# Reading the interface of a minibinder against a heme NO binding protein

The starting design is a 67-residue, four-helix minibinder that lays its second helix against a largely hydrophobic site on a heme NO binding protein from Alcanivoracaceae.

Target sequence: MHGVILSHLKQWVGERFGAETWDLLLTRAGLEGRLYAPIKLYPDEDLDALVKTASDMTGLSSDEILVDFGAWVIPPLINMYRAIIPSHWGTVDFLLNVEDHIHEKVVKMKNPDARPPKVRVAEIEDDLLQLDYTSHRNMCALAIGCAQGVAGYYGDRLDVEEQRTLPSGSQRVILRVQRGVGQAAAGAA

Starting binder sequence: SLLDFMEKQAKKNPKAGLYFFFAYLDYFFNDDMTSEELFEIMKKILEENGIDTKEFEKLWKELAKEQ

Folding the sequences together gives this model.
Amino acid sequence: MHGVILSHLKQWVGERFGAETWDLLLTRAGLEGRLYAPIKLYPDEDLDALVKTASDMTGLSSDEILVDFGAWVIPPLINMYRAIIPSHWGTVDFLLNVEDHIHEKVVKMKNPDARPPKVRVAEIEDDLLQLDYTSHRNMCALAIGCAQGVAGYYGDRLDVEEQRTLPSGSQRVILRVQRGVGQAAAGAA
Amino acid sequence: SLLDFMEKQAKKNPKAGLYFFFAYLDYFFNDDMTSEELFEIMKKILEENGIDTKEFEKLWKELAKEQ
């Protein structure tokens, strides 16, 4: 598990529940004193234990925790870089271009043998997206949350219409784009 | 810090900043990407945008030593 995910989780816990809650969460998860450097790898069990402990403490499911975390982490990142993101992009443009830009321009420049991304996004109809998640780490809820965070940044909503396991073991999620949900009052301005 | 350095470079060079952001997102989602691979991608982005990499390499090495 990449330490960057765990370091952002610490920030999310601090904002949602107060700065003191992180040490409590670590203690209850059996991880007292653990420190997470963003560029280091840690056991997958650390995130699993932290999410399960947060689930027990909040009454939310592990998937609900990961969805909320993903939806929280992405908008500040987009906002930080908004001046360099093409101004005509919306939810669909962002989601389709993130995967394409990383694969075509960043990863292929460095590694011609680059493996396929773990998250694939395609538009299968107008405002209907297919997200395919492929990993043994069962982090599909985080990927959904991040996609929903992108939509929230642009004043839209992504609704999960279907989620199933493919024969390959990949997760397939069908997402309906609800445009302008947060912008419904735009005509009144 | 490394994050502060990268943010400063992104403000001076928005194209490099977009590529840093996309490399970070790829690292976040790609459990097969190593930290060494992320280092080389970030370094290459700096080089291609005419930014000296010595401070980046120093800050990266310092971050990698932290426990």

Binder helix 2 packs Phe21, Phe22, Leu25, Phe28 and Phe29 against mostly nonpolar side chains. In the following loop, Asp31 and Asp32 form salt bridges with a basic patch made of target Arg115, Lys118 and Arg137. The other helices touch the site's edges.

All structures and outcomes here are computed, and none has been measured in a laboratory. Each mutant is made from, and compared with, the baseline, meaning the best design so far. Residues belong to the binder unless marked as the target's.

## 1. Tyr27→Phe, Leu38→Tyr

Tyr27 in helix 2 lies against target His2 and Val4, hydrogen-bonding to the histidine. Leu38 in helix 3 has no consistent target contact. What do these swaps do?

Predicted affinity rises, and this mutant becomes the baseline. Phe27 keeps the packing without the hydrogen bonds, while Tyr38 makes no lasting contact. Helix 1 also gains contacts with target Leu77 and Tyr81. The hydroxyl at position 27 seems dispensable, though either swap could explain the gain.

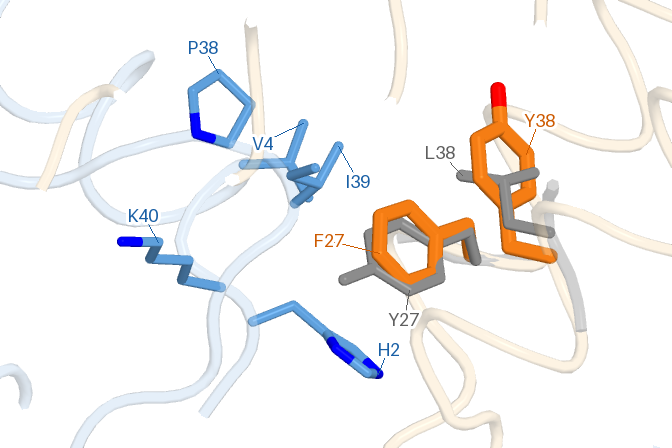
Tyr27→Phe and Leu38→Tyr, with old side chains gray, new ones orange, and target residues including His2, Val4 and Ile39 blue. These views use one predicted model apiece and draw its polar contacts as dashes; a bond that most other predictions lack is treated as absent in the text.

## 2. Gly17→Phe, Tyr19→His, Phe21→Leu, Asp32→Glu

Gly17 grazes target Tyr81 and Ile84, Tyr19 meets target Lys105, and Phe21 nestles among target Leu77, Ile78, Tyr81, Ile85 and Phe94. Asp32 pairs with target Lys118. How does this reshaping of helix 2 and the loop fare?

Predicted affinity falls. Leu21 no longer reaches target Ile78 or Ile85, and Glu32 lacks the salt bridge. His19 adds target His101, while Phe17 remains peripheral. An underfilled hydrophobic pocket at position 21 is one plausible cause.

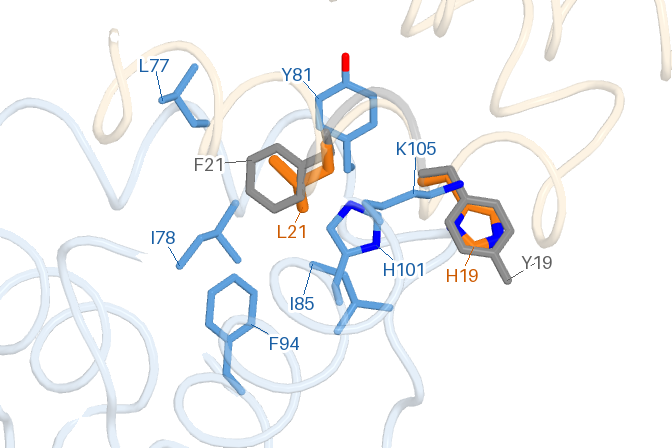
Phe21→Leu and Tyr19→His with target Leu77, Ile78, Tyr81, Ile85, Phe94, His101 and Lys105.

## 3. Leu2→Val, Phe22→Leu, Tyr24→Ile, Asp26→Asn

Leu2 in helix 1 has no regular target partner. In helix 2, Phe22 touches target Trp89, Val98 and His101, Tyr24 hydrogen-bonds to target His8, and Asp26 meets target Ile102. What follows from swapping all four?

The mutant's predicted affinity falls, and its placement is too uncertain to assign contacts. Isoleucine cannot reproduce the hydrogen bond of Tyr24, which may contribute.

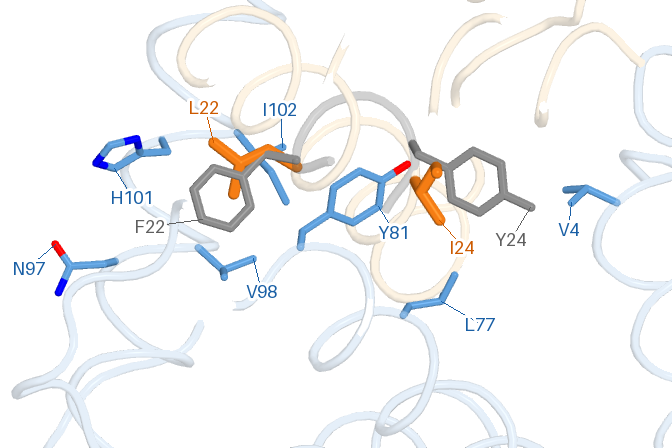
Phe22→Leu and Tyr24→Ile with target residues including Val4, Leu77, Val98 and His101.

## 4. Leu25→Tyr, Ile45→Met

Leu25 in helix 2 rests on target Phe94 and Val98, and Ile45 in helix 3 on target Lys105. How does the site respond to a ring and a more flexible chain?

Predicted affinity falls steeply, with no reliable bound arrangement. Tyrosine may be too bulky or polar for this nonpolar spot, although its effect cannot be separated from that of Met45.

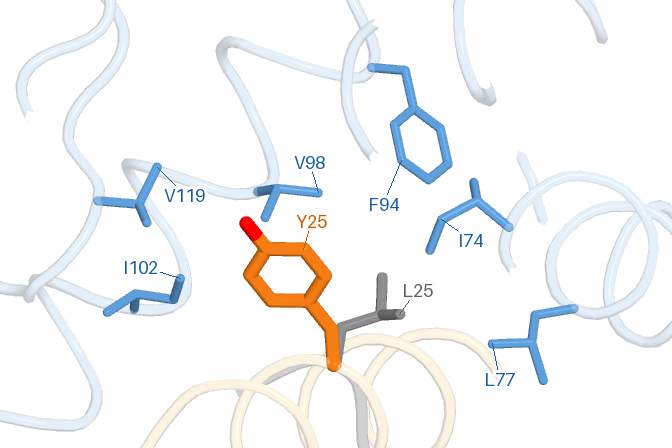
Leu25→Tyr with target residues including Phe94, Val98 and Ile102.

## 5. Phe22→His, Ile41→Ala

Phe22 contacts target Trp89, Val98 and His101, while Ile41 in helix 3 leans on target Met109. What happens when both become less hydrophobic?

These swaps lower predicted affinity and leave the binder's position unsettled. Reduced nonpolar packing is a possible reason, but there are no dependable contacts to show which swap matters.

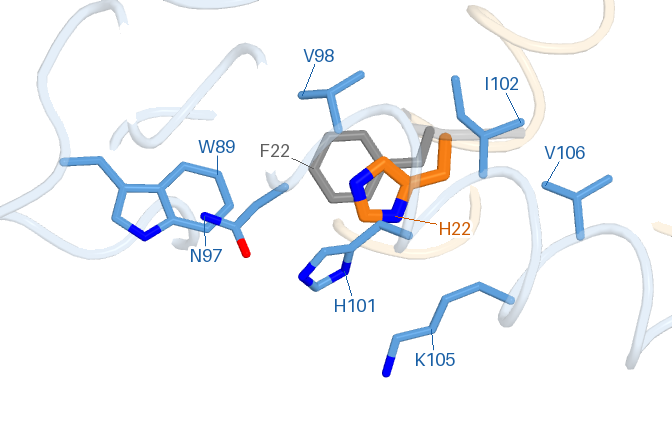
Phe22→His with target residues including Trp89, Val98 and His101.

## 6. Thr34→Ser, Gln67→Met

Thr34 in the loop has no stable target contact, and the terminal Gln67 skims target Leu35, Tyr36, Ala37 and Lys40. Which way do these peripheral swaps move the design?

Predicted affinity falls. Ser34 brushes target His2 and Met67 settles on target Lys40, while helix 1 loses packing against target Leu77 and Met80. Those distant losses may matter, but the local contacts do not explain the result.

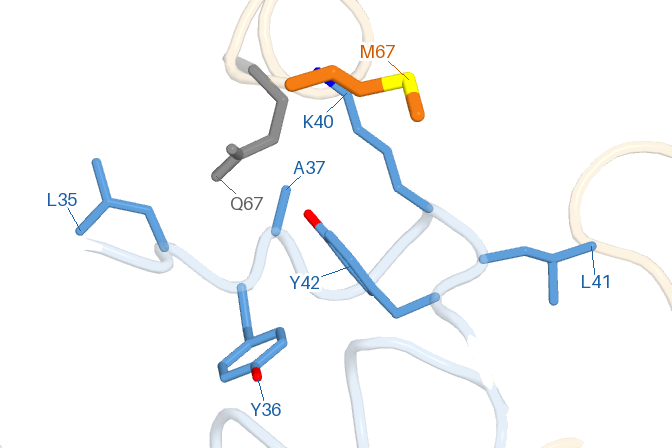
Gln67→Met with target residues including Leu35, Tyr36, Ala37 and Lys40.

## 7. Tyr19→Met, Leu25→Glu, Phe29→Val, Asp31→Val

Tyr19 touches target Lys105, Leu25 target Phe94 and Val98, and Phe29 target Cys146. Asp31 hydrogen-bonds to target Ser135 and lies against target Arg137. What comes of redistributing charge and bulk here?

The result is a large fall in predicted affinity, without a trustworthy placement. Burying the charge of Glu25 among nonpolar residues is a likely cost, and the valines may give up packing and hydrogen bonding.

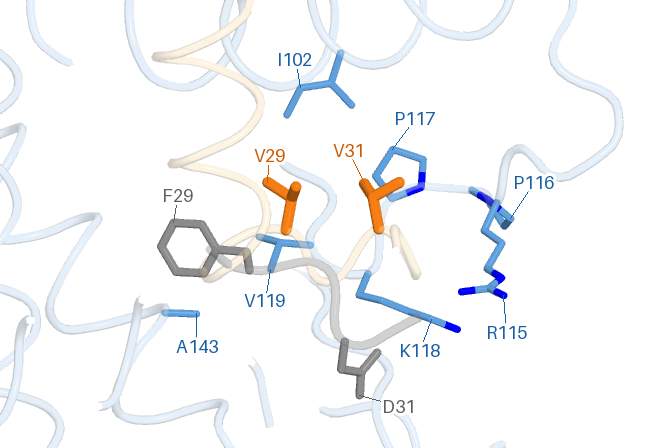
Asp31→Val and Phe29→Val, laid onto the baseline's pose, with target residues including Lys118, Val119 and Ala143.

## 8. Leu25→Met, Ser35→Trp, Ala64→Trp, Gln67→Met

Leu25 sits against target Phe94 and Val98. Ser35 in helix 3 hydrogen-bonds to the backbone of target Ile39, and the backbone of Ala64 in helix 4 to target Lys40, which Gln67 grazes. What does the added bulk do?

Predicted affinity falls, and no clear binding mode emerges. The tryptophans might crowd this target loop, but no single swap can be blamed.

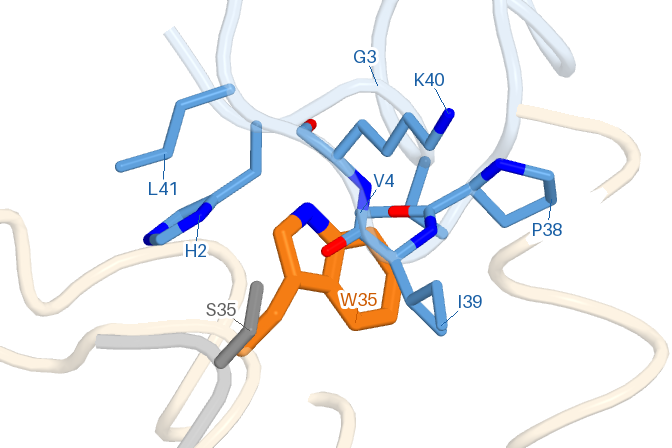
Ser35→Trp, laid onto the baseline's pose, with target residues including His2, Pro38 and Ile39.

## 9. Glu37→Arg, Leu63→Tyr

Glu37 in helix 3 just reaches target Asn111, and Leu63 in helix 4 presses against target Ile39. How do a charge reversal and a new ring fare?

Together they reduce predicted affinity, and the binder cannot be placed with confidence. Arginine may be unwelcome near target Arg115, or tyrosine may fit less well than leucine.

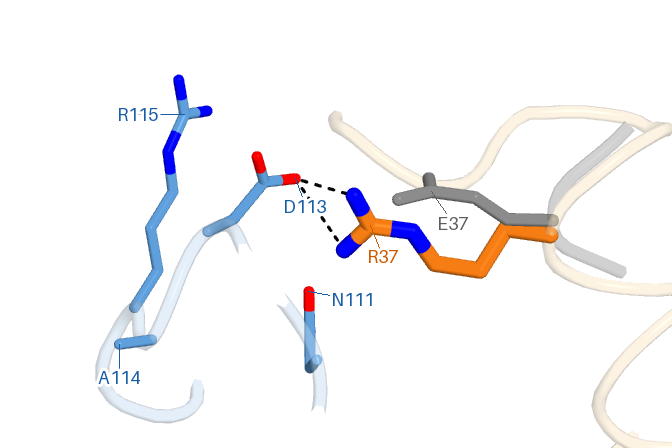
Glu37→Arg with target Asn111, Asp113, Ala114 and Arg115.

## 10. Asn30→Asp, Met33→Ile

Asn30 at the end of helix 2 and Met33 in the loop both hydrogen-bond through their backbones to target His2. Do their side chains matter?

Apparently at least one does, since predicted affinity falls. Ile33 keeps its bond, but Asp30 loses its own and only brushes target Lys118. Asp31 also lets go of target Ser135, suggesting a disturbed polar network.

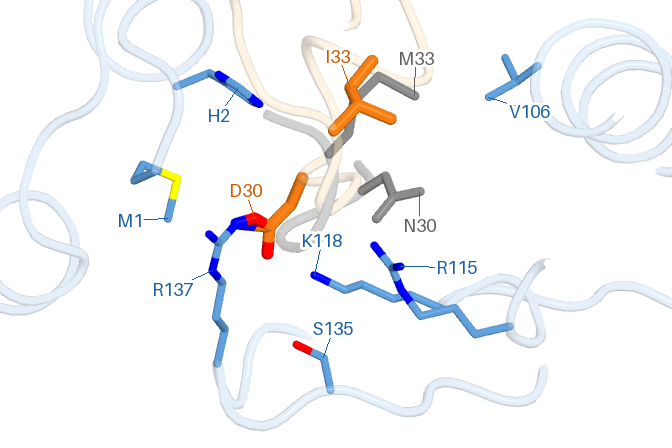
Asn30→Asp and Met33→Ile with target residues including His2, Lys118 and Ser135.

## 11. Phe22→Asn, Asp31→Asn

Phe22 lies against target Trp89, Val98 and His101, and Asp31 engages target Ser135 and Arg137. What happens with a neutral amide at each position?

Predicted affinity holds about level, and the baseline is retained. Asn22 touches target Ile102, while Asn31 keeps target Arg137 but loses the hydrogen bond. New packing of Ile41 on target Lys110 and Leu63 on target Pro38 may compensate. In this combination, neither the ring nor the charge appears essential.

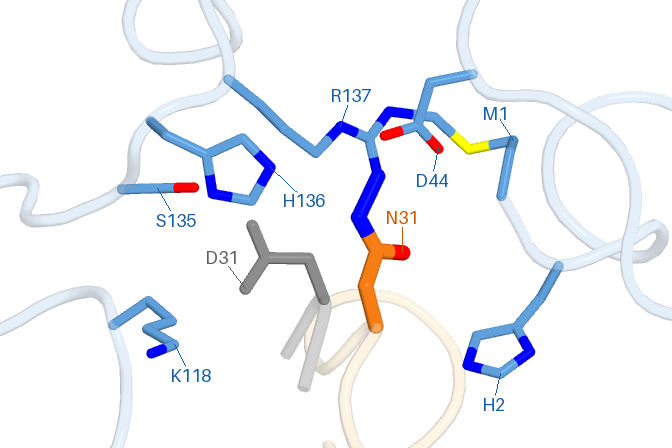
Asp31→Asn with target residues including His2, Ser135 and Arg137.

## 12. Glu7→Gln, Lys44→Glu

Glu7 in helix 1 touches target Met80 and hydrogen-bonds through its backbone to target Tyr81. Lys44 in helix 3 rests on target Met109. What is the effect of changing both charges?

Predicted affinity rises, so both swaps join the baseline. Gln7 keeps the same contacts, Glu44 has no persistent target partner, and Asp31 loses its bond to target Ser135. These contacts do not explain the gain, though longer-range electrostatics might.

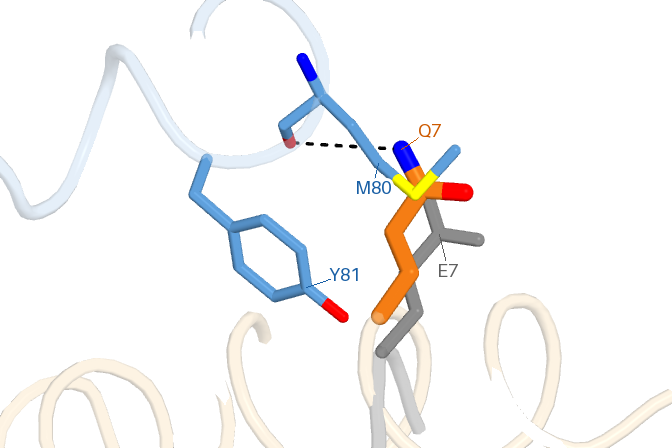
Glu7→Gln with target Met80 and Tyr81.

## 13. Leu3→Ala, Asp31→Leu, Met33→Ser, Ile41→Met

Leu3 in helix 1 covers target Leu77 and Met80, Asp31 forms a salt bridge with target Arg137, and the Met33 backbone bonds to target His2. Ile41 now lacks a regular contact. How does this combination perform?

Predicted affinity falls sharply, and the binder shifts. Leu31 trades the salt bridge for packing on target Met139 and Leu142, Ser33 keeps the backbone bond, and Met41 reaches target Lys105. Ala3, Met6 and Gln7 all lose contacts, so loosening of helix 1 probably contributes.

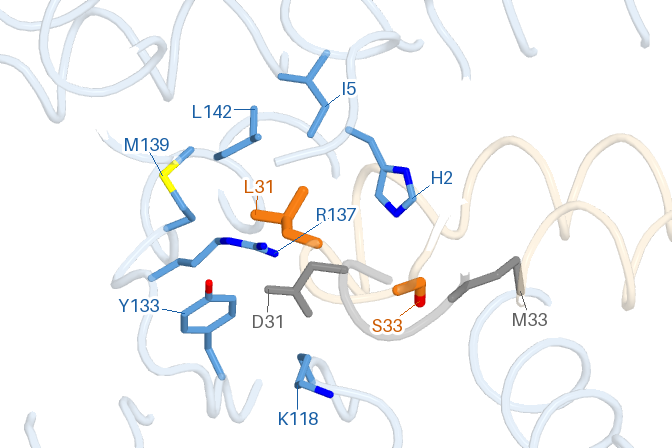
Asp31→Leu and Met33→Ser with target residues including His2, Arg137, Met139 and Leu142.

## 14. Lys15→Gln, Ala23→Ile, Asp32→Glu, Glu37→Asp

Asp32 pairs with target Lys118. Lys15 and Ala23 in helix 2, like Glu37, currently make no consistent target contact. What do these four swaps bring?

They bring a large rise in predicted affinity, and all are carried forward. Glu32 lies along target Lys118, hydrogen-bonds to target Ser135 and forms a salt bridge with target Arg137. Ile23 meets target Lys105, Asp37 touches target Met109 and hydrogen-bonds to target Asn111, and Gln15 stays free. Glutamate's extra reach plausibly helps, but the same swap occurs in mutant 2 without these bonds, so its context seems to matter.

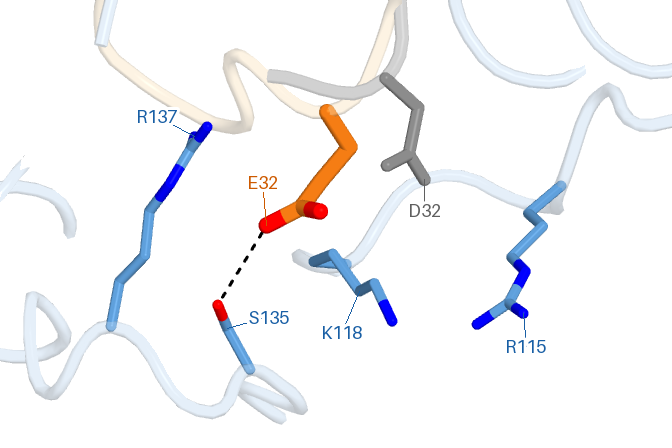
Asp32→Glu with target Arg115, Lys118, Ser135 and Arg137.

## 15. Phe21→His, Phe27→Met, Met33→Leu, Ala64→Lys

Phe21 sits among target Leu77, Ile78, Tyr81 and Phe94, and Phe27 against target His2 and Val4. Met33 now touches target Val106 and Met109, and Ala64 target Ile39. How do their replacements compare?

Predicted affinity falls. His21 loses target Ile78 and Phe94, Met27 exchanges target Val4 for Ile39, and Leu33 loses target Met109, while Lys64 keeps its neighbor. As with leucine earlier, position 21 may fill its pocket less well.

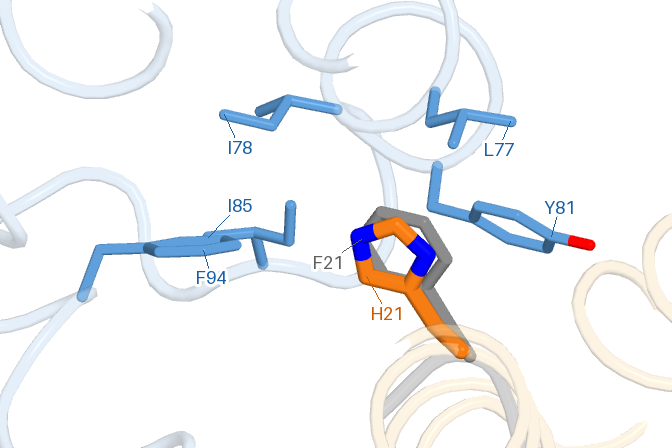
Phe21→His with target Leu77, Ile78, Tyr81, Ile85 and Phe94.

## 16. Phe27→Tyr, Glu32→Asp, Tyr38→Leu, Ala64→Glu

Phe27 and Tyr38 both touch target His2, Glu32 bonds to target Ser135 and Arg137, and Ala64 meets target Ile39. What happens when three starting residues return alongside a new acid?

A steep fall in predicted affinity follows. Asp32 pairs with target Lys118 instead, and Leu38 loses contact. Hydrogen bonds from Tyr27 to target His2 and from the Glu64 backbone to target Lys40 apparently do not compensate. The result fits a benefit from the longer acid at position 32, without isolating it.

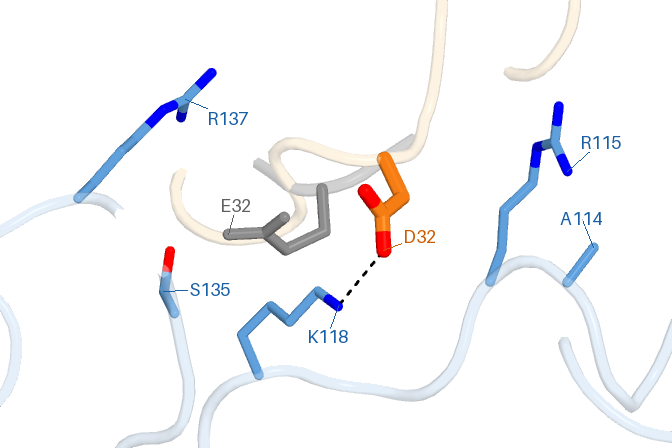
Glu32→Asp with target Ala114, Arg115, Lys118, Ser135 and Arg137.

## 17. Leu18→Glu, Glu32→Leu

Leu18 in helix 2 rests on target Ile84 and Ile85, while Glu32 engages target Lys118, Ser135 and Arg137. What if the two side chains trade places?

Predicted affinity falls a long way. Glu18 leaves the isoleucines to hydrogen-bond with target His101. Leu32 lies against target Arg115 and Lys118 but cannot make glutamate's side-chain bonds. Each swap seems to mismatch its original patch, even though Asp31 picks up the salt bridge to target Arg137.

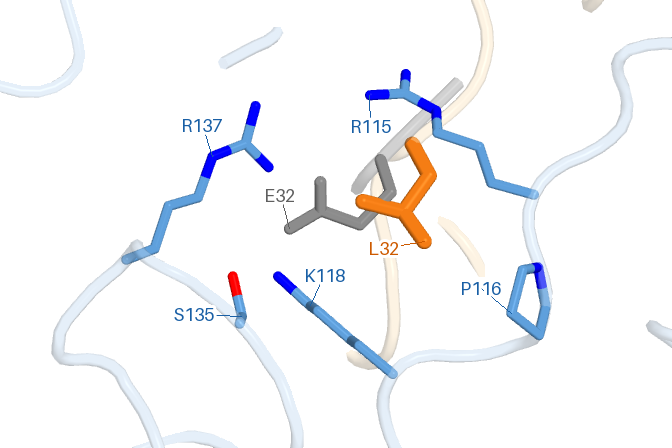
Glu32→Leu with target Arg115, Pro116, Lys118, Ser135 and Arg137.

## 18. Phe28→Tyr, Thr34→Val

Phe28 in helix 2 is surrounded by target Val4, Ile5, His8 and Val73, and Thr34 grazes target His2. What does adding one hydroxyl and removing another do?

Predicted affinity falls greatly. Tyr28 hydrogen-bonds to target His8 and reaches target Phe69, Ile74 and Cys146, while Val34 meets target Leu41. However, Leu3, Met6 and Pro14 lose packing. Accommodating the hydroxyl in a mostly nonpolar pocket may strain the wider fit, though Val34 could also contribute.

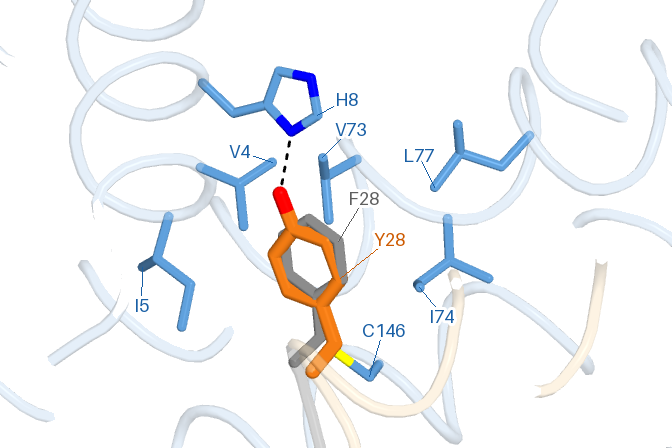
Phe28→Tyr with target residues including Ile5, His8, Val73 and Cys146.

## The final design and what the target favors

The best design is mutant 14, with predicted affinity far above the start and a confidently modelled interface. It carries Glu7→Gln, Lys15→Gln, Ala23→Ile, Tyr27→Phe, Asp32→Glu, Glu37→Asp, Leu38→Tyr and Lys44→Glu.

Final binder sequence: SLLDFMQKQAKKNPQAGLYFFFIYLDFFFNDEMTSEDYFEIMKEILEENGIDTKEFEKLWKELAKEQ

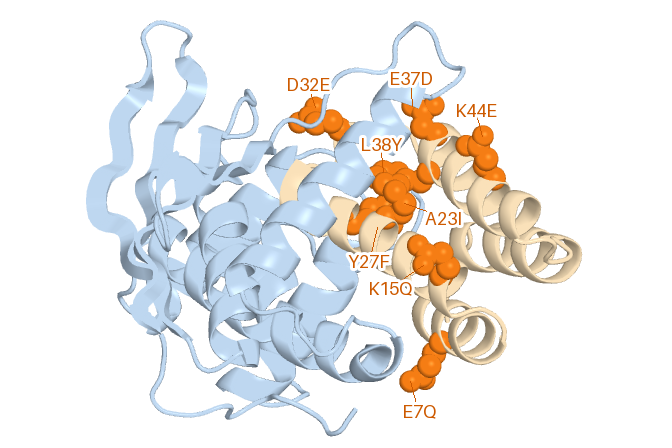
The final complex, with the target pale blue, the binder pale orange and side chains that differ from the start as orange spheres.

Because every mutant combines swaps, preferences at single positions are inferences. The predictions favor a hydrophobic face on helix 2: Leu18 against target Ile84 and Ile85, Phe21 reaching target Ile78 and Phe94, Leu25 on target Val98, and Phe28 beside target Ile5 and Val73. Tyr24 adds a hydrogen bond to target His8, while position 22 can tolerate asparagine in at least one setting.

Around that face, they favor a polar loop, with Glu32 long enough to reach target Ser135 and Arg137. The favored arrangement also has Phe27 and Tyr38 against target His2, Ile23 on target Lys105, Asp37 bonded to target Asn111, and helix 1 seated on target Leu77, Met80 and Tyr81.

The predictions argue against acids at positions 18 and 25, smaller side chains at 21, tyrosine at 25 or 28, and nonpolar replacements at 31 or 32. They also disfavor combinations that gain local contacts while loosening helix 1.